# Nanobody substitutions against UPF0147 protein ENV19_04520

The target is UPF0147 protein ENV19_04520, from the TACK group.

Target sequence: MSKTTRKKDLENEEKIVRAIEMLSFVVNDVTTPRNIRNSIKEVINNLSKKNTTPGIRAAAAINVLDEISQDPNLSTISRTRIWSSLTLLEDIKD

Starting nanobody, numbered sequentially along the chain: EVQLVESGGGVVQPGGSLRLSCVASRIIFSKNIMAWYRQTPGNQRDWLATILSDGTTIYADSVKGRFTVSRDNAKNTVYLQMNSLRPEDTALYYCRDLNNGYWGQGTLVTVSS

Predicted complex (target, then binder):
């Protein structure tokens, strides 16, 4: 594996970790509906599975998070955190 | 200024157990999200587990069922109980305060025969 490929893989995994951190704040927010909290926990779990490329994991997460981000029952701060996580994940290129 | 100090690392045989501790100073610990990470040479830090302010835990798939995170707010301490250790668990282990972004210095865990 070339140094450039390894550096890209490391950068992509860092973005995934940062997205997981942002999502953890949404789960910690007591105003987050239980179904959304559970959905986000599952997104975090799937992002942590290193059995596929970062791009594949990010794309799956984006699909779920896009839907969640439009939920009217989210607090403003939690919606912003989901948008920030989406920005990180959308920047991932395999 | 926040300081996080990990301890409890060491050398253990495969299948063994270790309990790591992370003591925090100068934070309102009970309101913070704490998390554990590990790092091997040449790799980014891998997220392992998060413990929320209310004690709810979230685990990475790779460690679910083998590792348990807990917290003792009276002692400003978060723990990582590691069971069924494997050679691939060899790493430098860090705790982090997600609210403030602080990292500890790390504690080394080596799993070898």
């Amino acid at each position: 594996m070339s140094k450039t490929t390894r550096k890209k893989d490391l950068e992509n995994e860092e973005k995934i970790v940062r997205a997981i951190e942002m999502l953890s704040f949404v789960v910690n927010d007591v105003t987050t509906p239980r179904n959304i909290r559970n959905s986000i926990k599952e997104v975090i779990n799937n992002l942590s599975k290193k059995n596929t490329t970062p791009g594949i994991r990010a794309a799956a997460a984006i699909n779920v998070l896009d839907e969640i981000s439009q939920d009217p029952n989210l607090s403003t701060i939690s919606r912003t955190r989901i948008w920030s996580s989406l920005t990180l994940l959308e920047d991932i290129k395999d | 200024e926040v300081q996080l100090v990990e301890s409890g690392g060491g050398v253990v045989q495969p299948g063994g157990s270790l309990r790591l501790s992370c003591v925090a100073s100068r934070i309102i610990f009970s309101k913070n999200i704490m998390a554990w990470y590990r790092q091997t040479p040449g790799n980014q830090r891998d997220w392992l587990a998060t413990i929320l302010s209310d004690g709810t835990t979230i685990y990475a798939d790779s460690v679910k069922g083998r590792f348990t995170v807990s917290r003792d707010n009276a002692k400003n301490t978060v723990y990582l109980q590691m069971n069924s250790l494997r050679p691939e668990d060899t790493a430098l282990y860090y705790c982090r305060d997600l609210n403030n972004g602080y990292w500890g210095q790390g504690t080394l865990v080596t799993v070898s025969s």

All structures and outcomes here come from computational prediction, and none from laboratory measurement.

## Step 1. Position 52

Changing the binder's leucine 52 to glutamine, in CDR2, is predicted to weaken binding greatly. Leu52 rests against Val27 and Asn28 on a target helix, whereas the variant cannot be placed reliably on the target. A polar amide is probably a poor replacement for a hydrocarbon side chain beside valine. The starting design remains the running best.

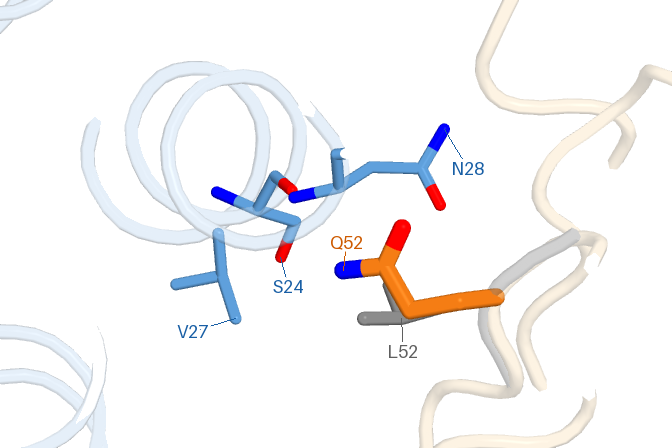
Leucine 52 to glutamine, overlaid on the earlier pose, with the old side chain in gray, the new one in orange and target Ser24, Val27 and Asn28 in blue. These views use one predicted model apiece and draw its polar contacts as dashes; some don't hold up in repeat predictions, and the text doesn't count them.

## Step 2. Positions 28 and 99

Two binder substitutions, isoleucine 28 to threonine in CDR1 and asparagine 99 to glutamate in CDR3, are together favored by the calculation. Position 28 has no lasting contact with the target before or after. Asn99 lies against target Phe25, while Glu99 only grazes Phe25 and Asn28. These contacts do not explain the gain, and neither substitution can be credited alone. Both are carried forward.

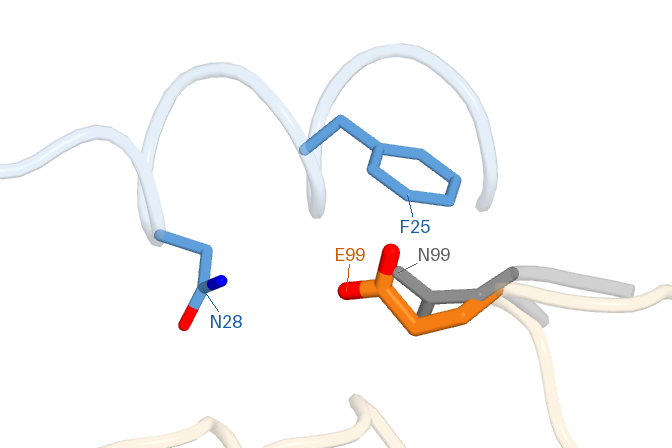
Asparagine 99 to glutamate, with target Phe25 and Asn28.

## Step 3. Positions 53 and 99

With serine 53 to glycine in CDR2 and glutamate 99 to phenylalanine, the binder is predicted to bind much worse. Ser53 forms two hydrogen bonds to target Asn28, one through its backbone and one through its side chain, and Gly53 keeps only the first. Phe99 settles against target Phe25, and binder Asn43 gains a hydrogen bond to target Arg6. Glycine may make CDR2 too flexible, but its effect is not separated from that of the phenylalanine. Neither is kept.

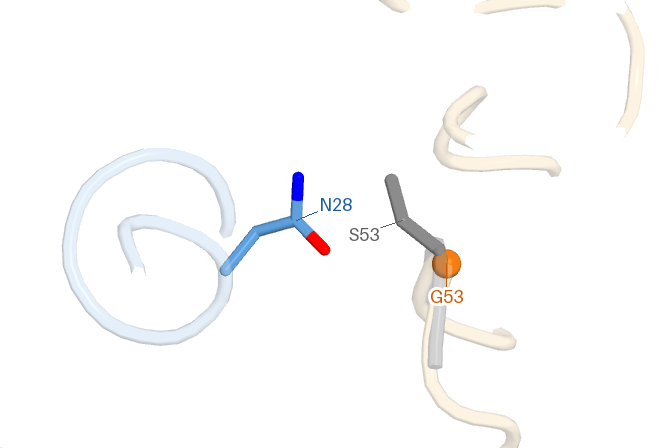
Serine 53 to glycine, with target Asn28.

## Step 4. Positions 53, 55 and 99

The calculation strongly disfavors the combination of serine 53 to aspartate, glycine 55 to asparagine and glutamate 99 to alanine. No dependable pose emerges. In the running best, Gly55 has no regular target contact and Glu99 only marginal ones, so Ser53, bonded to target Asn28, is the most engaged of the three. A charge there could be costly, as could the loss of glycine's backbone freedom in CDR2. All three are discarded.

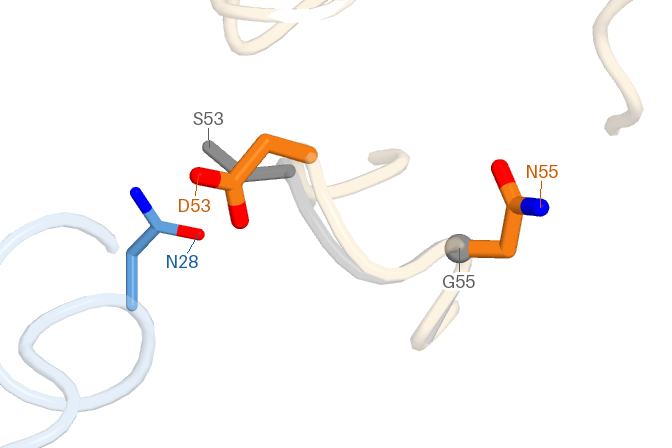
Serine 53 to aspartate and glycine 55 to asparagine, overlaid on the earlier pose, with target Asn28.

## Step 5. Positions 33, 53 and 98

This step combines isoleucine 33 to alanine in CDR1, serine 53 to histidine and leucine 98 to glutamate in CDR3, and is predicted to weaken binding sharply. The variant's position on the target is uncertain. In the running best, Ile33 covers target Phe25 and Asn28, and Leu98 covers target Glu21 and Phe25. The variant removes two hydrophobic partners of Phe25, may bring an acid close to Glu21 and enlarges the residue bonded to Asn28. Any of these could contribute, and the running best stands.

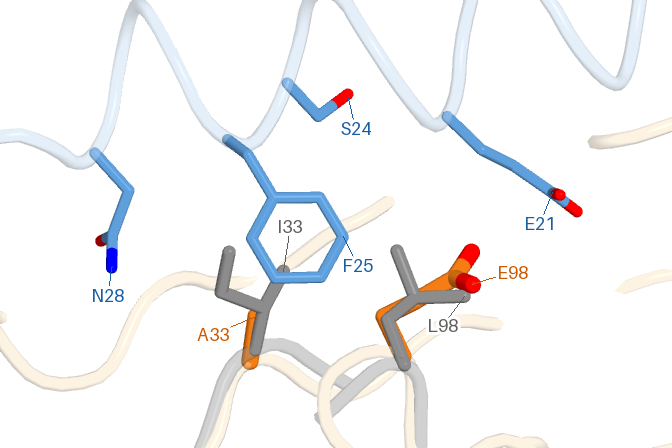
Leucine 98 to glutamate and isoleucine 33 to alanine, overlaid on the earlier pose, with target Glu21, Ser24, Phe25 and Asn28.

## Step 6. Positions 50 and 53

Threonine 50 to histidine and serine 53 to threonine, both in CDR2, leave predicted binding essentially unchanged. Thr50 only brushes target Ser24, whereas His50 hydrogen-bonds to it and fits against target Ile20, Glu21 and Ser24. Thr53 preserves both hydrogen bonds to target Asn28 and adds packing there, and binder Asn43 bonds to target Arg6. The added contacts bring no net benefit, perhaps because burying polar groups has its own cost. The pair is not adopted.

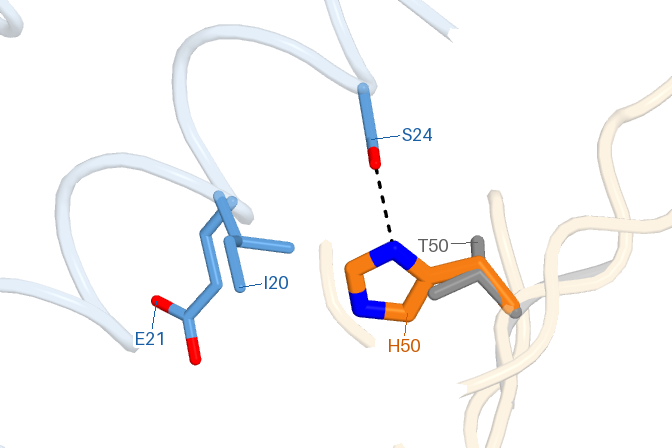
Threonine 50 to histidine, with target Ile20, Glu21 and Ser24.

## Step 7. Positions 52, 58 and 99

A variant carrying leucine 52 to phenylalanine, isoleucine 58 to glycine in CDR2 and glutamate 99 to valine is predicted to bind about as well as the running best. Its pose, however, is different. Phe52 lies on target Lys41, Ile44 and Asn45, away from the leucine's site at Val27 and Asn28. Gly58 gives up the isoleucine's contact with target Ile44 and just reaches Asn45, while Val99 meets target Glu21.

The aromatic ring may be taking over the surface that Ile58 vacates, so the result does not show that phenylalanine fits the original site. The running best is retained.

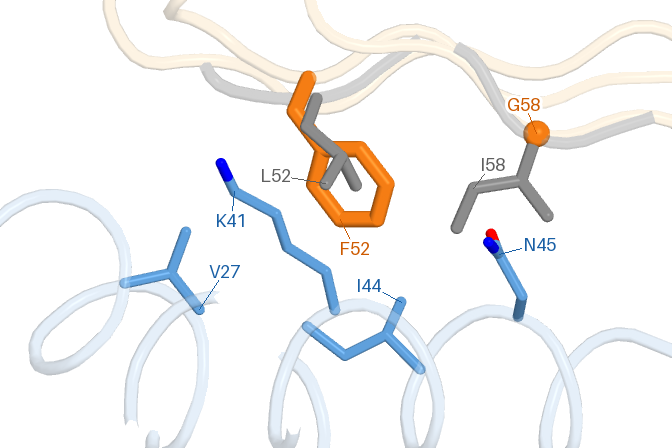
Leucine 52 to phenylalanine and isoleucine 58 to glycine, with the old binder overlaid on the new pose and target Val27, Lys41, Ile44 and Asn45.

## Step 8. Positions 33 and 53

Isoleucine 33 to tyrosine together with serine 53 to leucine is heavily disfavored by the calculation. The variant finds no convincing pose. Both original residues touch target Asn28, and Ile33 also meets target Phe25. Enlarging both may crowd this part of the helix, and leucine also lacks serine's hydroxyl. Neither substitution goes forward.

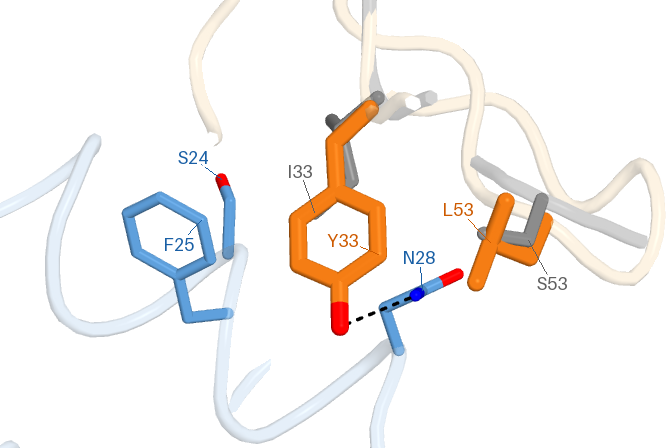
Isoleucine 33 to tyrosine and serine 53 to leucine, with target Ser24, Phe25 and Asn28.

## Step 9. Position 52

On its own, leucine 52 to valine is predicted to weaken binding by a large margin. The pose shifts, and Val52 only skims target Ser24 where Leu52 reaches Val27 and Asn28. Binder Leu98 also loses its contact with target Phe25. Hydrophobicity alone thus appears insufficient, and the shorter, beta-branched valine probably fills the site less well. Leu52 stays.

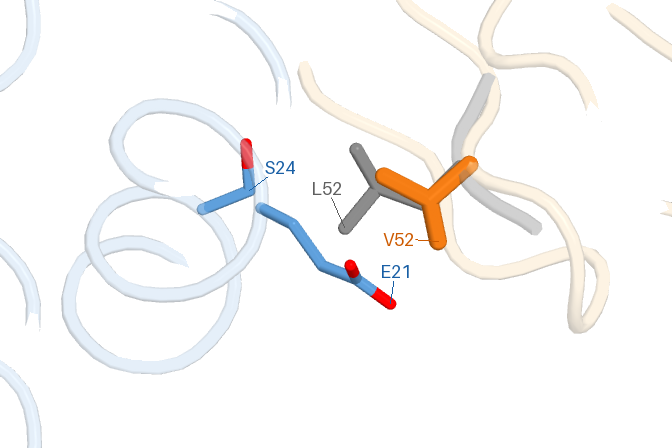
Leucine 52 to valine, with the old binder overlaid on the new pose and target Glu21 and Ser24.

## Step 10. Position 100

The binder is predicted to bind worse after asparagine 100 to aspartate, in CDR3. Neither residue touches the target consistently, so direct contacts offer no explanation. The extra negative charge beside the binder's Glu99 might affect the loop indirectly. Asn100 is retained.

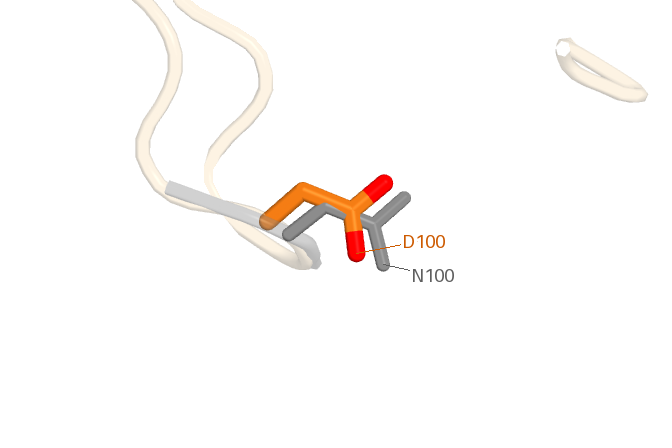
Asparagine 100 to aspartate, with no target residue near enough to be drawn.

## Step 11. Position 58

Isoleucine 58 to leucine is predicted to strengthen binding. Ile58 contacts target Ile44, whereas Leu58 lies against target Lys41, and the binder's framework residue Gln44 gains a contact with target Glu14. The two side chains are isomers, so the benefit presumably comes from shape. Branching farther from the backbone may suit the long hydrocarbon portion of the lysine. Leu58 joins the running best.

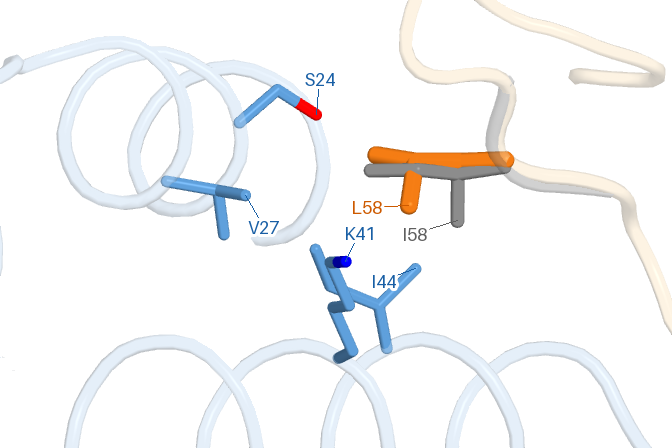
Isoleucine 58 to leucine, with target Ser24, Val27, Lys41 and Ile44.

## Step 12. Positions 33, 53 and 59

The calculation is indifferent to the combination of isoleucine 33 to methionine, serine 53 to threonine and tyrosine 59 to leucine in CDR2. Met33 keeps target Phe25 and Asn28 and extends to Ser24. Thr53 again holds both hydrogen bonds to Asn28 and packs against it. Tyr59 lightly touches target Asn45 and Ser48, and Leu59 only Asn45, while binder Asn43 loses contact with target Leu10. The main interactions survive, which may explain the tolerance, but the set is not carried forward.

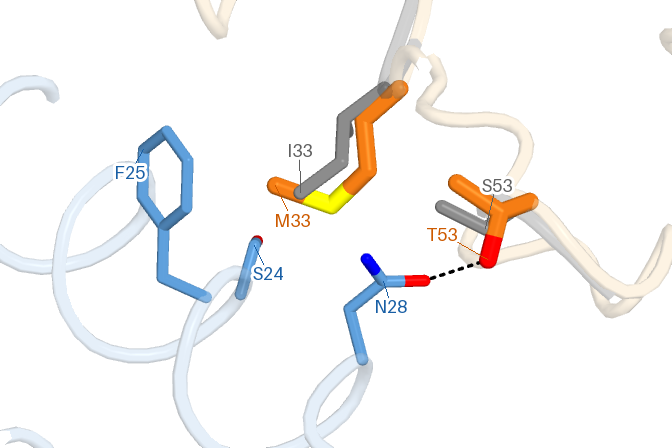
Isoleucine 33 to methionine and serine 53 to threonine, with target Ser24, Phe25 and Asn28.

## Step 13. Positions 33, 52 and 58

Much weaker binding is predicted for isoleucine 33 to alanine, leucine 52 to asparagine and leucine 58 to isoleucine together. No reliable pose is obtained. The substitutions alter the residues covering target Phe25, Val27, Asn28 and Lys41, and undo the change from step 11. Asn52 puts an amide where glutamine is already disfavored, which makes it a plausible contributor, although it is not isolated. The running best is unchanged.

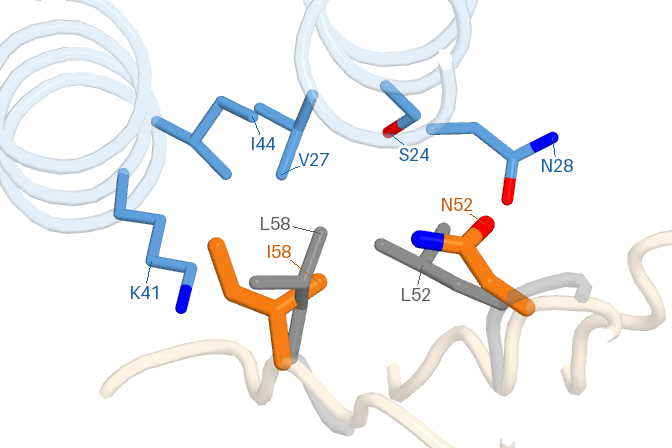
Leucine 58 to isoleucine and leucine 52 to asparagine, overlaid on the earlier pose, with target Val27, Asn28, Lys41 and Ile44.

## Step 14. Positions 53, 58 and 99

Serine 53 to alanine, leucine 58 to phenylalanine and glutamate 99 to asparagine are jointly predicted to strengthen binding. Phe58 spans target Lys41 and Ile44, where Leu58 covers only Lys41. Asn99, the starting residue, regains its contact with target Phe25. Ala53 keeps only the backbone hydrogen bond to target Asn28, so the serine hydroxyl appears dispensable here, and its loss alone is unlikely to explain step 3.

Elsewhere in the binder, Lys31 gains a backbone hydrogen bond to target Asn28, Ile33 reaches target Ser24 and Thr56 meets target Lys41. The framework gives up the contacts of Asn43 with target Leu10 and Gln44 with target Glu14, along with the salt bridge from Asp46 to target Lys50. Closer CDR packing may outweigh these losses, but no single substitution can be credited. All three enter the running best.

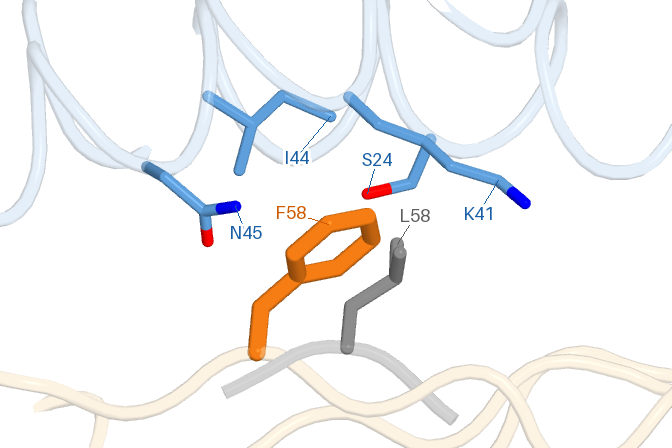
Leucine 58 to phenylalanine, with target Ser24, Lys41, Ile44 and Asn45.

## Step 15. Position 33

Isoleucine 33 to valine makes no appreciable difference to predicted binding. The shorter side chain loses target Ser24 but still lies against Phe25 and Asn28, which suggests that these two contacts matter more. Ile33 remains in the running best.

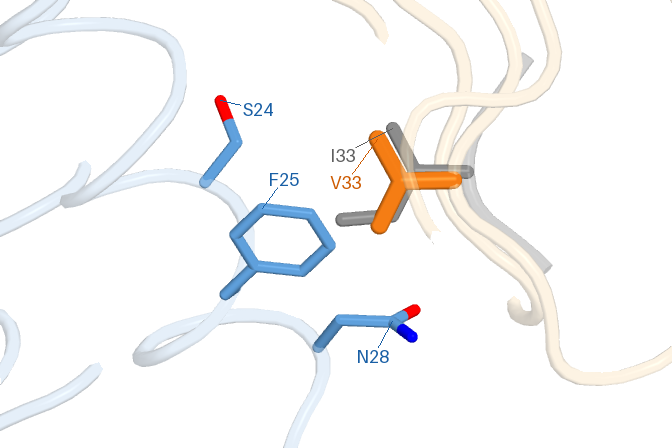
Isoleucine 33 to valine, with target Ser24, Phe25 and Asn28.

## Step 16. Positions 58 and 98

Pairing phenylalanine 58 to arginine with leucine 98 to alanine is strongly disfavored by the calculation. The variant has no well-defined pose. Arginine puts a positive charge in place of the ring that covers target Lys41 and Ile44, and alanine removes most of the side chain resting on target Glu21 and Phe25. Charge repulsion and lost packing are both plausible causes. Neither substitution is kept.

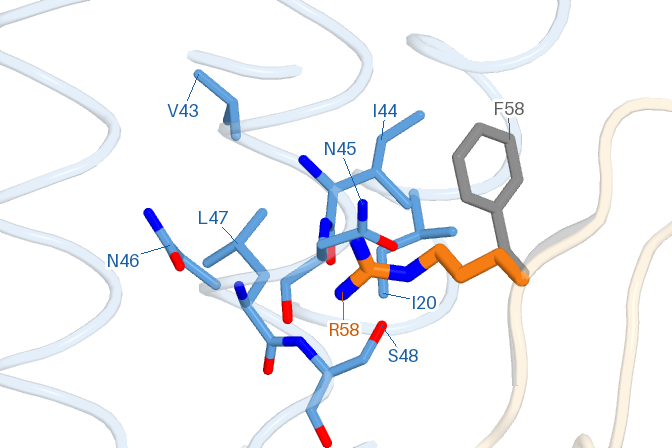
Phenylalanine 58 to arginine, overlaid on the earlier pose, with target Ile20, Ile44, Asn45 and Ser48.

## Step 17. Positions 33, 52 and 53

After isoleucine 33 to alanine, leucine 52 to valine and alanine 53 to serine, the binder is predicted to bind far worse. Ala33 keeps target Asn28 but loses Ser24 and Phe25, and binder Leu98 also leaves Phe25. Val52 still touches target Val27 and Asn28, and Ser53 restores the side-chain hydrogen bond to Asn28.

Binder Asp54 gains a salt bridge and Thr56 a hydrogen bond, both to target Lys41, and Phe58 reaches target Asn45. These additions apparently cannot offset poorer hydrophobic packing. Leu98 also leaves Phe25 in step 9, so the shared Val52 may be partly responsible. The variant is set aside.

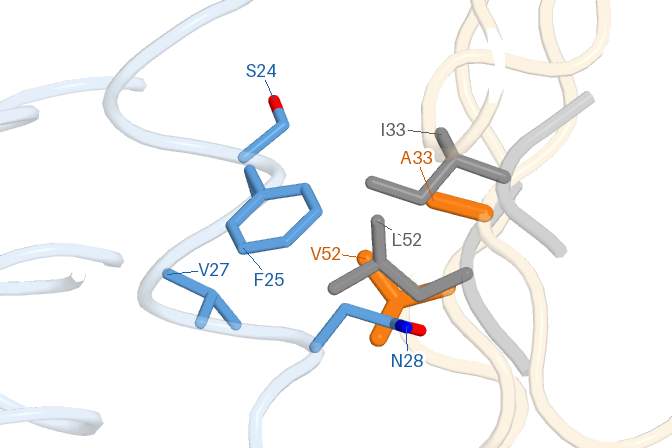
Leucine 52 to valine and isoleucine 33 to alanine, with target Ser24, Phe25, Val27 and Asn28.

## Step 18. Position 52

Leucine 52 to methionine is predicted to weaken binding. Met52 keeps target Val27 and Asn28 and adds Ser24. Binder Phe58 gains target Asn45, but the framework residue Trp47 loses target Ile20. The longer, more flexible side chain may seat the binder slightly differently, at the expense of that hydrophobic contact. Leu52 is retained.

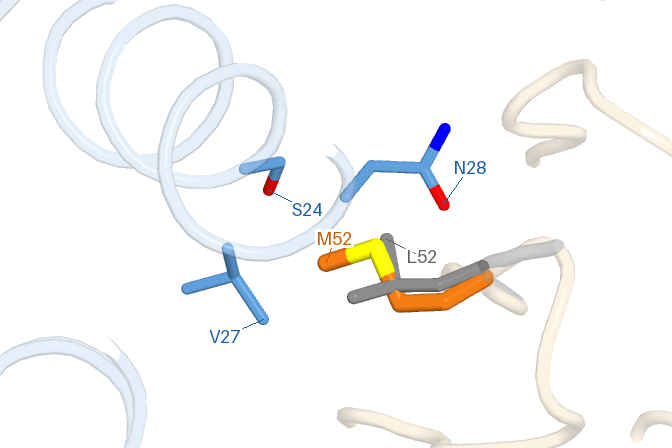
Leucine 52 to methionine, with target Ser24, Val27 and Asn28.

## Final design

The best design overall is the one from step 14. It differs from the start by isoleucine 28 to threonine, serine 53 to alanine and isoleucine 58 to phenylalanine, with position 99 back at asparagine. It is predicted to bind much better than the starting nanobody, and its interface is modelled with confidence.

Final sequence: EVQLVESGGGVVQPGGSLRLSCVASRITFSKNIMAWYRQTPGNQRDWLATILADGTTFYADSVKGRFTVSRDNAKNTVYLQMNSLRPEDTALYYCRDLNNGYWGQGTLVTVSS

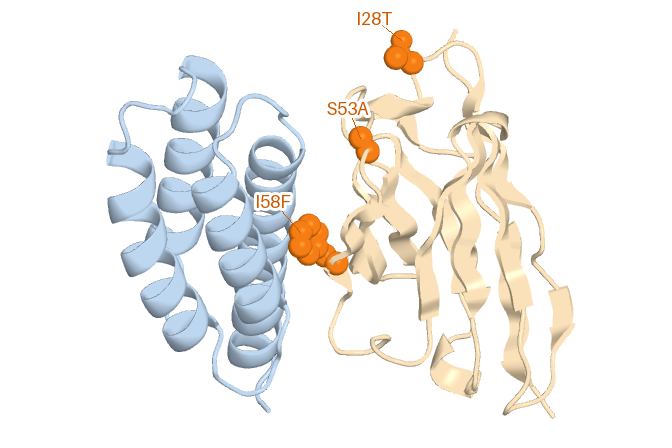
The whole final complex, with the target in pale blue, the binder in pale orange and the side chains that differ from the start as orange spheres.

## What the predictions favor for this target

The predictions favor well-fitted hydrophobic side chains against the target's helices. Binder position 52, on target Val27 and Asn28, is the clearest case: leucine is preferred over methionine and strongly over valine or glutamine. At position 58, facing target Lys41 and Ile44, leucine is favored over isoleucine, and phenylalanine belongs to the best combination. Target Phe25 is covered by binder Ile33, Leu98 and Asn99, and valine serves about equally at position 33.

Target Asn28 receives backbone hydrogen bonds from binder Lys31 and Ala53. Alanine, serine and threonine are all accommodated at position 53. Binder Tyr37 hydrogen-bonds to target Glu21, and Arg96 forms a salt bridge with it. Binder Trp47 lies on target Val17, Ile20 and Ser48, and Asp61 meets the target loop at Lys49 and Lys50. These four binder residues are never varied, so their importance is inferred from the structure alone.

The calculation argues against replacing Leu52 on its own and against aspartate at position 100. Other warnings rest only on combined substitutions: alanine or tyrosine at 33, glycine or a bulky or charged residue at 53, arginine at 58, and alanine or glutamate at 98. Extra hydrogen bonds and salt bridges do not by themselves ensure better predicted binding, particularly when hydrophobic packing is lost.